# Substitutions at the interface of a nanobody with YahA

The nanobody covered a surface of YahA where an acidic loop and its flanking strands lay beside helices and a pair of aromatic side chains. All structures were computed, and each effect on binding was judged from a predicted interface rather than measured.

YahA sequence: MIAKTILEQMGGHRFAAMTGSKNFIDLGIGLQMSLARNMTSANRLKVILDEVTDTYTMCFYRQSVTKNFGIKVKEIAKFEGVYFDMLQSIFTQVTGLYTRF

Starting nanobody: EVQLLESGGGEVQPGGSLRLSCAASGFLFVNFRSSWYRQAPGKQREWVSTIGISGKTYYAESVKGRFTISRDNAKNTLYLQMSSLRAEDTAVYYCAKPSRGSLRPPGGPVEPGYWGQGTLVTVKP

Here is the predicted structure of the unmutated complex.
């Protein structure tokens, strides 16, 4: 299961505890999460596997509800071609939240 | 240090079956696409099968329907189940892991970063 693999590659339980990230959702070929307060306006992260290259795309974004109860999405940062061992460092670079001691 | 140790080769009659194993250390198969290659005497090394990070599998046309690649992430071991073996399957079989930026099968040139020592499969006449 790719979503579980991504979470483990990001640090598993320690990642969630250290960063306050929660609401992990299996996207089939990826993982979505809610972000705690951080250095950006992003409140969501998606990590999607590109099966052609076996690399990840990380998309940090803000999801909000409009006055008409619709969904508004604003991309904050996007990184393509990410190898598994760069997931944690990019997360910290964007959010300012440390994933490990 | 990355190490790949193949096993399970041997002699078998035509139509027989063998299961190859590749134990890894220094890395986890769950993090990388991984492949089997083979080299018959006097020939170039050729791609046999690949399993991607998602568990999606790919096979060379010559082995499709006869070989099955799999992995056991808990044991950090890659497998190749071979059945309906033929004389042309005689080769040294290698487990391989890419460094980075690997090409996707099928049919493309292969540039794996690390190889095992190989295990010999002989299909007797």
């Amino acid at each position: 299961m790719i979503a579980k693999t991504i979470l483990e590659q990001m640090g598993g339980h320690r990642f969630a505890a250290m960063t306050g990230s929660k609401n992990f959702i299996d996207l089939g070929i990826g993982l979505q999460m809610s972000l705690a307060r951080n250095m950006t306006s992003a409140n969501r992260l998606k990590v999607i596997l590109d099966e052609v290259t076996d690399t990840y795309t990380m998309c940090f974004y803000r999801q909000s509800v409009t006055k008409n109860f619709g969904i508004k999405v604003k991309e904050i940062a996007k990184f393509e071609g990410v190898y598994f061992d760069m997931l944690q460092s990019i997360f910290t670079q964007v959010t300012g939240l440390y994933t490990r001691f | 240090e990355v190490q790949l140790l193949e096993s399970g080769g041997g002699e078998v009659q035509p139509g027989g079956s063998l299961r190859l194993s590749c134990a890894a250390s220094g890395f986890l198969f769950v993090n990388f696409r991984s492949s089997w290659y083979r080299q018959a005497p006097g020939k170039q090394r050729e791609w046999v099968s690949t399993i991607g990070i998602s568990g999606k599998t790919y096979y060379a046309e010559s082995v499709k329907g006869r070989f099955t690649i799999s992995r056991d992430n808990a044991k950090n071991t890659l497998y190749l189940q071979m059945s309906s073996l033929r004389a042309e399957d005689t080769a040294v079989y290698y487990c391989a892991k890419p460094s980075r930026g690997s090409l996707r099968p099928p049919g493309g040139p292969v540039e794996p970063g690390y190889w095992g020592q190989g295990t010999l499969v002989t299909v007797k006449p």

Numbering is sequential along each chain and follows no antibody scheme. Target residues are marked as YahA's; all others are the nanobody's. Each variant was made from, and compared with, the template, meaning the best design up to that point.

## 1. Arg33Lys + Arg100Asn

Arg33 in CDR1 formed a salt bridge with YahA Asp54 and a hydrogen bond to the backbone of YahA Val52. Arg100 in CDR3 lay against YahA Tyr83 and paired with YahA Asp85. The predicted verdict was greatly reduced binding. The variant could not be placed reliably, perhaps because lysine offers fewer hydrogen-bonding directions than arginine and asparagine cannot form a salt bridge.

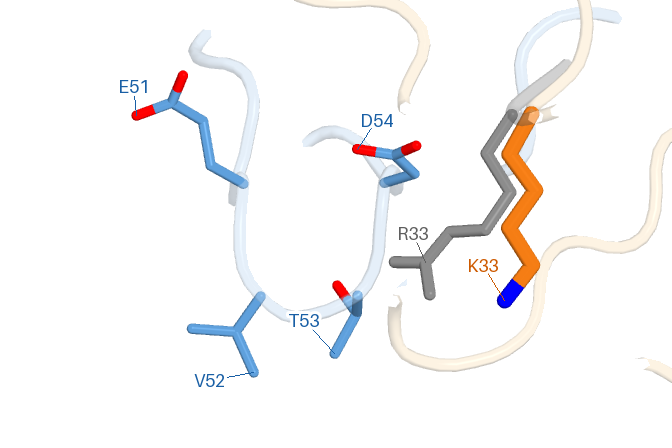
Arg33Lys beside YahA Glu51, Val52, Thr53 and Asp54, with the old side chain gray, the new one orange and target residues blue. Throughout, dashed lines are the polar contacts of just the one model drawn; the text follows the consensus of the predictions, so the two can differ.

## 2. Gly52Tyr

Gly52 in CDR2 only grazed YahA Asp54. Tyrosine left predicted binding about unchanged, and the template was kept. The ring met YahA Glu51, which also gained a salt bridge from Lys56, but the Ile53 backbone lost its hydrogen bond to YahA Asp54. These changes may have cancelled out.

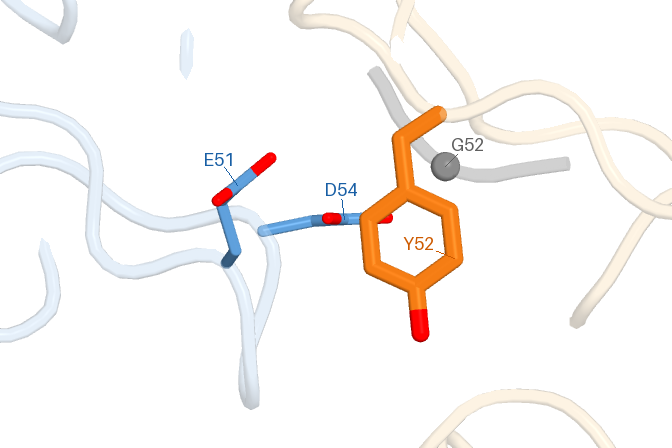
Gly52Tyr with YahA Glu51 and Asp54.

## 3. Ser102Gly

Ser102 in CDR3 had no consistent contact with the target. What glycine did to predicted binding was strengthen it, and this variant became the template. Gly102 made a main-chain hydrogen bond with the backbone of YahA Thr53, while Lys56 reached YahA Glu51 and Leu103 reached YahA Tyr83. Glycine's conformational freedom probably let the loop settle closer.

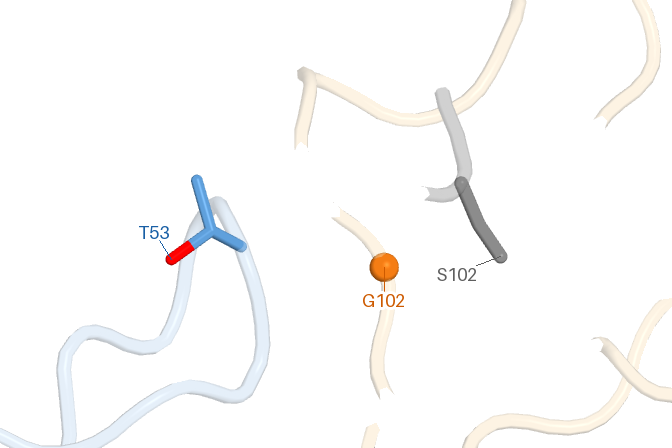
Ser102Gly with YahA Thr53.

## 4. Ile53Val + Ser54Asp + Pro106Asn

In CDR2, Ile53 rested on YahA Leu49 and Asp54, its backbone hydrogen-bonding to the latter, and Ser54 hydrogen-bonded to YahA Glu51. Pro106 in CDR3 brushed YahA Val52. Here the substitutions sharply lowered computed binding, and no dependable arrangement emerged. Repulsion between the new aspartate and YahA Glu51 was a plausible cause, though not an isolated one.

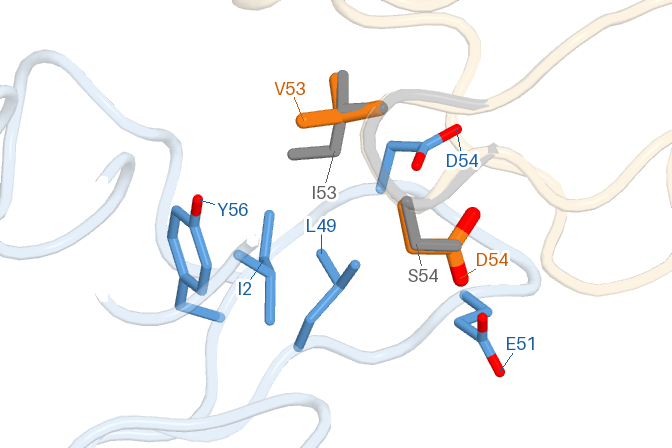
Ile53Val + Ser54Asp, laid onto the template's pose, with YahA Ile2, Leu49, Glu51 and Asp54.

## 5. Asn31Phe + Arg104Gly + Pro105Ser

Asn31 in CDR1 hydrogen-bonded to YahA Gln9 and touched YahA Phe84. In CDR3, Arg104 skimmed YahA Val52 and Pro105 sat against it. With these substitutions, predicted affinity fell. Phe31 lay along YahA Thr5, Glu8 and Gln9 without the hydrogen bond or the aromatic contact, and Ser105 scarcely reached YahA Val52. Losing proline's packing and rigidity may have contributed.

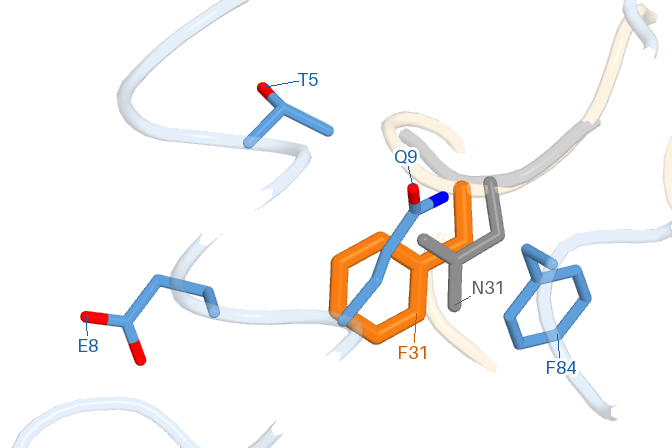
Asn31Phe with YahA Thr5, Glu8, Gln9 and Phe84.

## 6. Phe32Tyr + Leu103Ser

Phe32 in CDR1 contacted YahA Phe84, and Leu103 in CDR3 contacted YahA Tyr83. The computed verdict was greatly improved binding, and both substitutions entered the template. Tyr32 kept the aromatic contact, while Ser103 exchanged side-chain packing for a hydrogen bond between its backbone and that of YahA Thr53. A small residue may have eased this pairing, although neither substitution was tested alone.

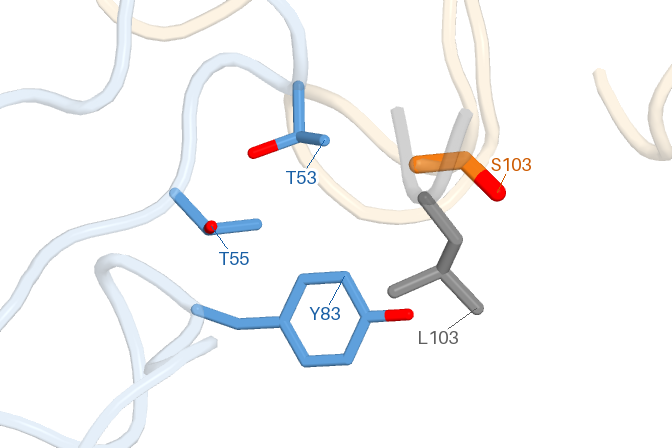
Leu103Ser with YahA Thr53, Thr55 and Tyr83.

## 7. Gly102Arg

Gly102 now made only light contact with YahA Thr53, Asp54 and Tyr83. Arginine greatly weakened predicted binding. It merely grazed YahA Tyr83. Arg33 gained a hydrogen bond to the backbone of YahA Glu51, but Lys56 and Tyr58 lost their contacts with that residue, and Asn31 lost its packing against YahA Gln9. The bulky side chain apparently shifted the wider interface.

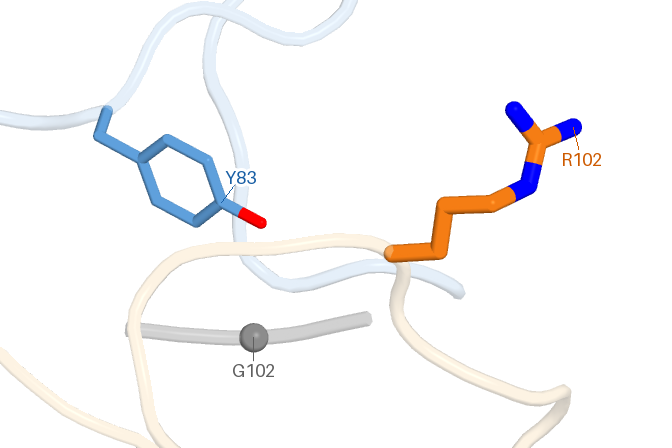
Gly102Arg near YahA Tyr83, with the template laid onto the variant's pose.

## 8. Ile53Tyr + Arg100Ile + Arg104Val

Ile53 nestled among YahA Ile2, Leu49 and Asp54, Arg100 engaged YahA Tyr83 and Asp85, and Arg104 brushed YahA Val52. What these substitutions did to modelled binding was weaken it severely, leaving the geometry of the complex uncertain. Tyrosine may have been too large for position 53, and isoleucine at 100 could not supply a salt bridge.

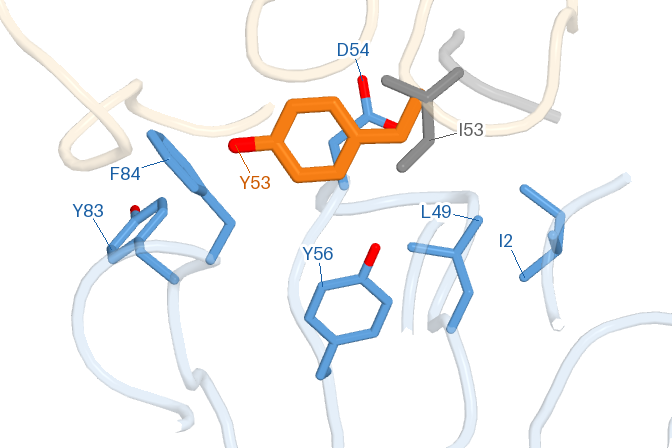
Ile53Tyr with YahA Ile2, Leu49, Asp54, Tyr56, Tyr83 and Phe84.

## 9. Gly102Ser + Ser103Pro

Gly102 lay at the fringe of YahA Thr53, Asp54 and Tyr83, and Ser103 paired with the backbone of YahA Thr53. Here the substitutions lowered predicted binding. Pro103 pressed against YahA Thr53 and Thr55, and the Gly101 backbone gained a hydrogen bond to YahA Tyr83. The pairing at 103 disappeared, however, possibly because proline has no amide hydrogen to donate. Serine at 102 may have added to the cost.

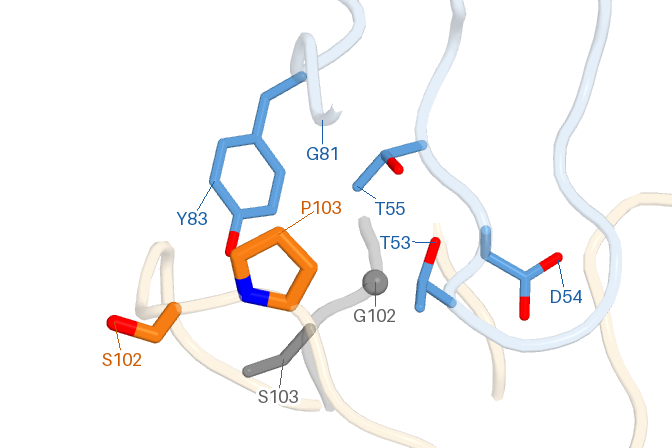
Gly102Ser + Ser103Pro with YahA Thr53, Asp54, Thr55 and Tyr83.

## 10. Gly102Ser + Gly113Arg

Of these CDR3 glycines, Gly102 lightly touched YahA Thr53, Asp54 and Tyr83, whereas Gly113 had no stable target contact. With both replaced, predicted affinity fell steeply. Ser102 grazed YahA Thr53 and Asp54, and Arg113 found no partner on the target. Asn31, Lys56 and Tyr58 lost the same contacts as with Gly102Arg, suggesting that a side chain at 102 was again disruptive, though Arg113 could have shared responsibility.

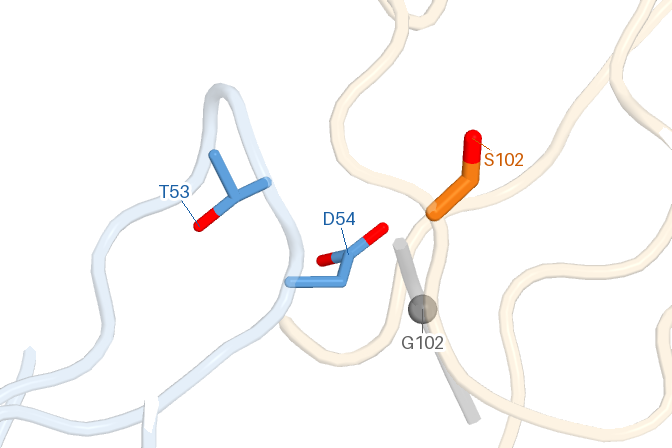
Gly102Ser with YahA Thr53 and Asp54.

## 11. Val30Asp + Asn31Phe

In CDR1, Val30 just reached YahA Thr5, while Asn31 hydrogen-bonded to YahA Gln9 and touched YahA Phe84. The predicted verdict was improved binding, and the pair joined the template. Asp30 remained peripheral, but Phe31 spread across YahA Thr5, Glu8, Gln9 and Phe84. Broader packing may have outweighed the lost hydrogen bond. In variant 5, with different accompanying substitutions, the same ring had missed YahA Phe84.

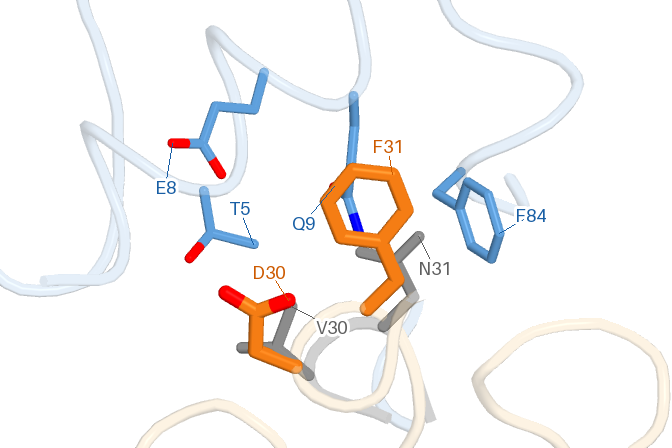
Val30Asp + Asn31Phe with YahA Thr5, Glu8, Gln9 and Phe84.

## 12. Phe31Tyr + Arg100Met

Phe31 covered YahA Thr5, Glu8, Gln9 and Phe84, and Arg100 engaged YahA Tyr83 and Asp85. The substitutions greatly weakened computed binding. Met100 still lay against YahA Tyr83 but formed no salt bridge, and Tyr31 lost contact with YahA Glu8. This suggested that packing without charge was insufficient at 100, although the added hydroxyl at 31 may also have mattered.

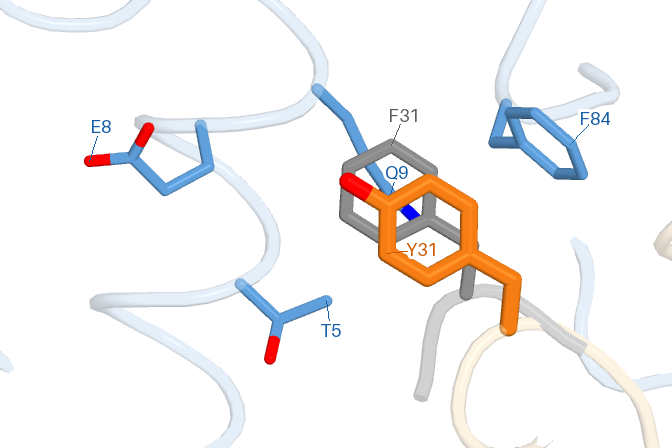
Phe31Tyr with YahA Thr5, Glu8, Gln9 and Phe84.

## 13. Phe31Arg + Gly52Lys

Phe31 spanned YahA's N-terminal helix and Phe84, while Gly52 skimmed YahA Asp54. What the two basic residues did to predicted binding was weaken it drastically. No reliable binding mode was found. Nearby acidic groups apparently could not compensate for removing the ring, lengthening the side chain at 52, or both.

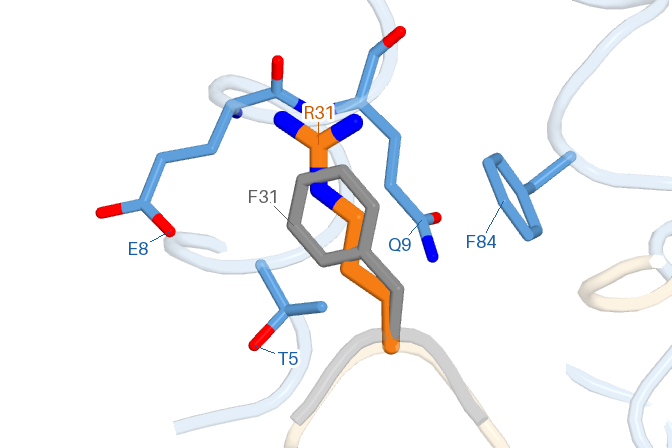
Phe31Arg, laid onto the template's pose, with YahA Thr5, Glu8, Gln9 and Phe84.

## 14. Leu28Ile + Arg104Gly + Val110Glu

Leu28 in CDR1 and Val110 in CDR3 made no lasting target contact, and Arg104 brushed YahA Val52 and Thr53. Here the substitutions kept modelled binding roughly steady and were not carried forward. Gly104 retained the faint contacts, and the other two positions stayed off the interface, implying that the arginine side chain at 104 was dispensable.

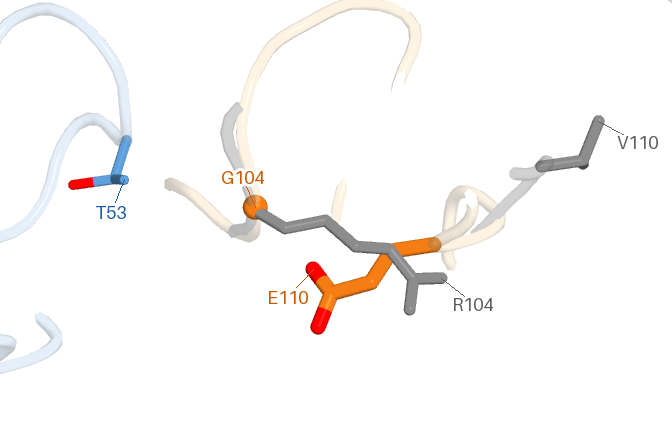
Arg104Gly + Val110Glu with YahA Thr53.

## 15. Tyr32Val

Tyr32 leaned on YahA Phe84. With this single substitution, predicted affinity fell sharply. Val32 still touched that ring, and the Phe31 backbone gained a hydrogen bond to YahA Gln9, but Ile53 lost contact with YahA Ile2. A short, branched side chain probably could not replace the broad aromatic face in seating the nanobody.

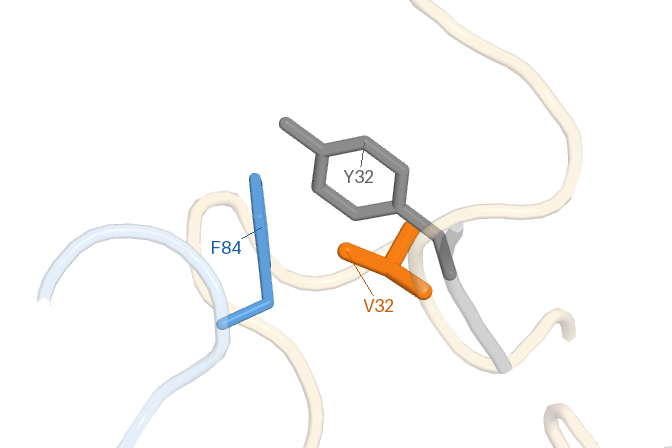
Tyr32Val with YahA Phe84.

## 16. Arg33Lys + Gly101Glu + Pro105Asn

Arg33 hydrogen-bonded to the backbone of YahA Val52 and lay against YahA Asp54. In CDR3, Gly101 grazed YahA Asp54 and Phe84, and Pro105 rested on YahA Val52 and Thr53. The computed verdict was greatly reduced binding, with no trustworthy placement. Glutamate may have been crowded or repelled near YahA Asp54, but the changes at 33 and 105 also removed side chains that had contacted the target.

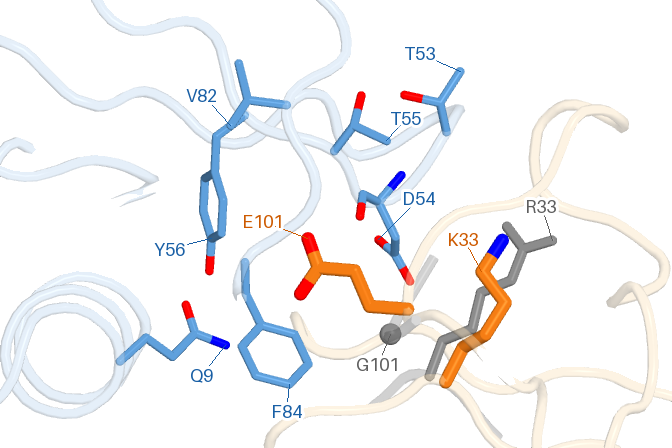
Arg33Lys + Gly101Glu with YahA Gln9, Thr53, Asp54, Thr55 and Phe84.

## 17. Leu28Ile

Leu28 had no persistent contact with YahA. Its isomer left predicted binding essentially unchanged, and the template was retained. Ile28 likewise stayed off the target, consistent with a conservative change outside the interface.

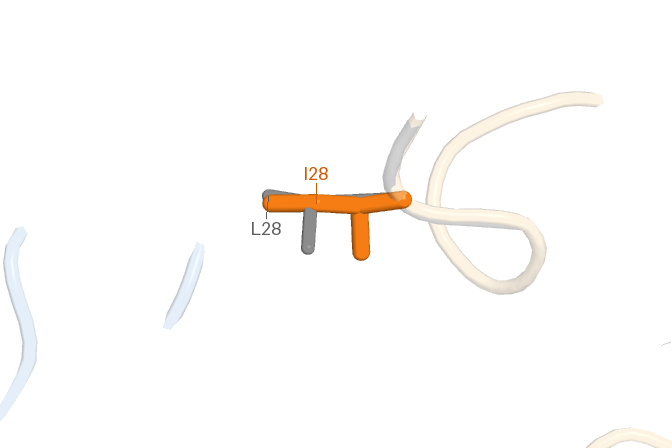
Leu28Ile, with no YahA residue close enough to be drawn.

## 18. Phe31His + Gly52His + Arg100Asn

Phe31 lay across YahA's N-terminal helix and Phe84, Gly52 just reached YahA Asp54, and Arg100 held YahA Tyr83 and Asp85. What the substitutions did to expected binding was weaken it greatly. The complex could not be modelled with confidence. A smaller, more polar ring at 31 and the missing charge at 100 were plausible contributors.

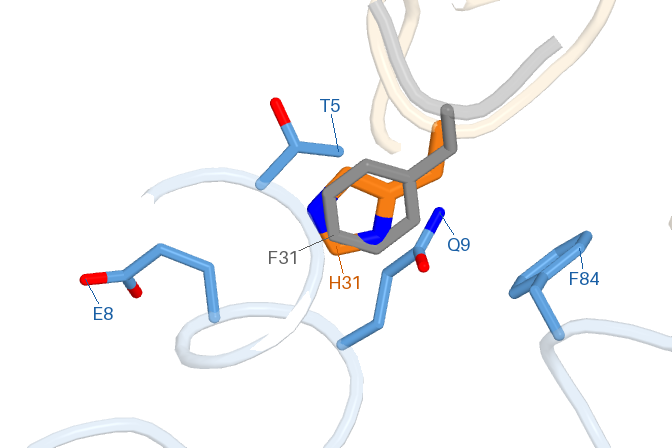
Phe31His with YahA Thr5, Glu8, Gln9 and Phe84.

## 19. Phe31Trp + Arg104Gly + Gly113Ala

Phe31 contacted YahA Thr5, Glu8, Gln9 and Phe84, Arg104 skimmed YahA Val52 and Thr53, and Gly113 had no regular target contact. Here the substitutions raised predicted binding, and all three were kept. Trp31 covered YahA Glu8, Gln9 and Phe84, while contacts at 104 and 113 were unchanged. The larger indole may have packed more effectively, but the contacts alone did not explain the gain.

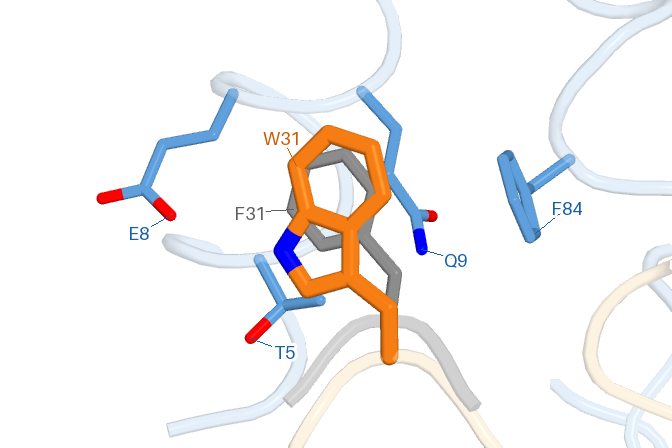
Phe31Trp with YahA Thr5, Glu8, Gln9 and Phe84.

## The resulting design and the preferences of YahA

Variant 19 was the best design overall, with predicted binding far stronger than that of the starting nanobody. It carried Val30Asp + Asn31Trp + Phe32Tyr + Ser102Gly + Leu103Ser + Arg104Gly + Gly113Ala.

Final nanobody: EVQLLESGGGEVQPGGSLRLSCAASGFLFDWYRSSWYRQAPGKQREWVSTIGISGKTYYAESVKGRFTISRDNAKNTLYLQMSSLRAEDTAVYYCAKPSRGGSGPPGGPVEPAYWGQGTLVTVKP

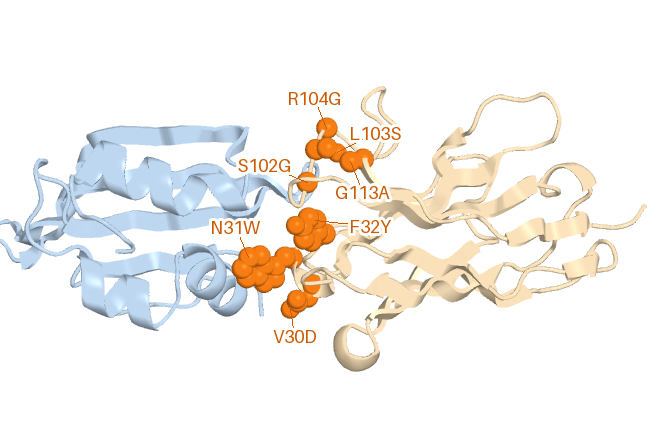
The final complex, with YahA pale blue, the nanobody pale orange and side chains that differ from the start as orange spheres.

The predictions favored aromatic residues in CDR1, with tryptophan at 31 spanning YahA Glu8, Gln9 and Phe84, and tyrosine at 32 against YahA Phe84. They also favored keeping Arg33 and Arg100 as partners for YahA Asp54 and Asp85, respectively, although these arginines were replaced only in combinations. In CDR2, hydrophobic Ile53 covered YahA Ile2 and Leu49, while Ser54, Lys56 and Tyr58 surrounded YahA Glu51. In CDR3, the preferred loop had glycine at 102, serine at 103 pairing with YahA Thr53 through the backbone, and Pro105 and Pro106 against YahA Val52. Positions 28, 104 and 110 tolerated change.

The clearest things to avoid, each supported by single substitutions, were a side chain at 102 and shrinking the ring at 32 to valine. Combined substitutions argued less directly against removing either anchoring arginine, placing acids near YahA Glu51 or Asp54, resizing Ile53, or putting proline at 103.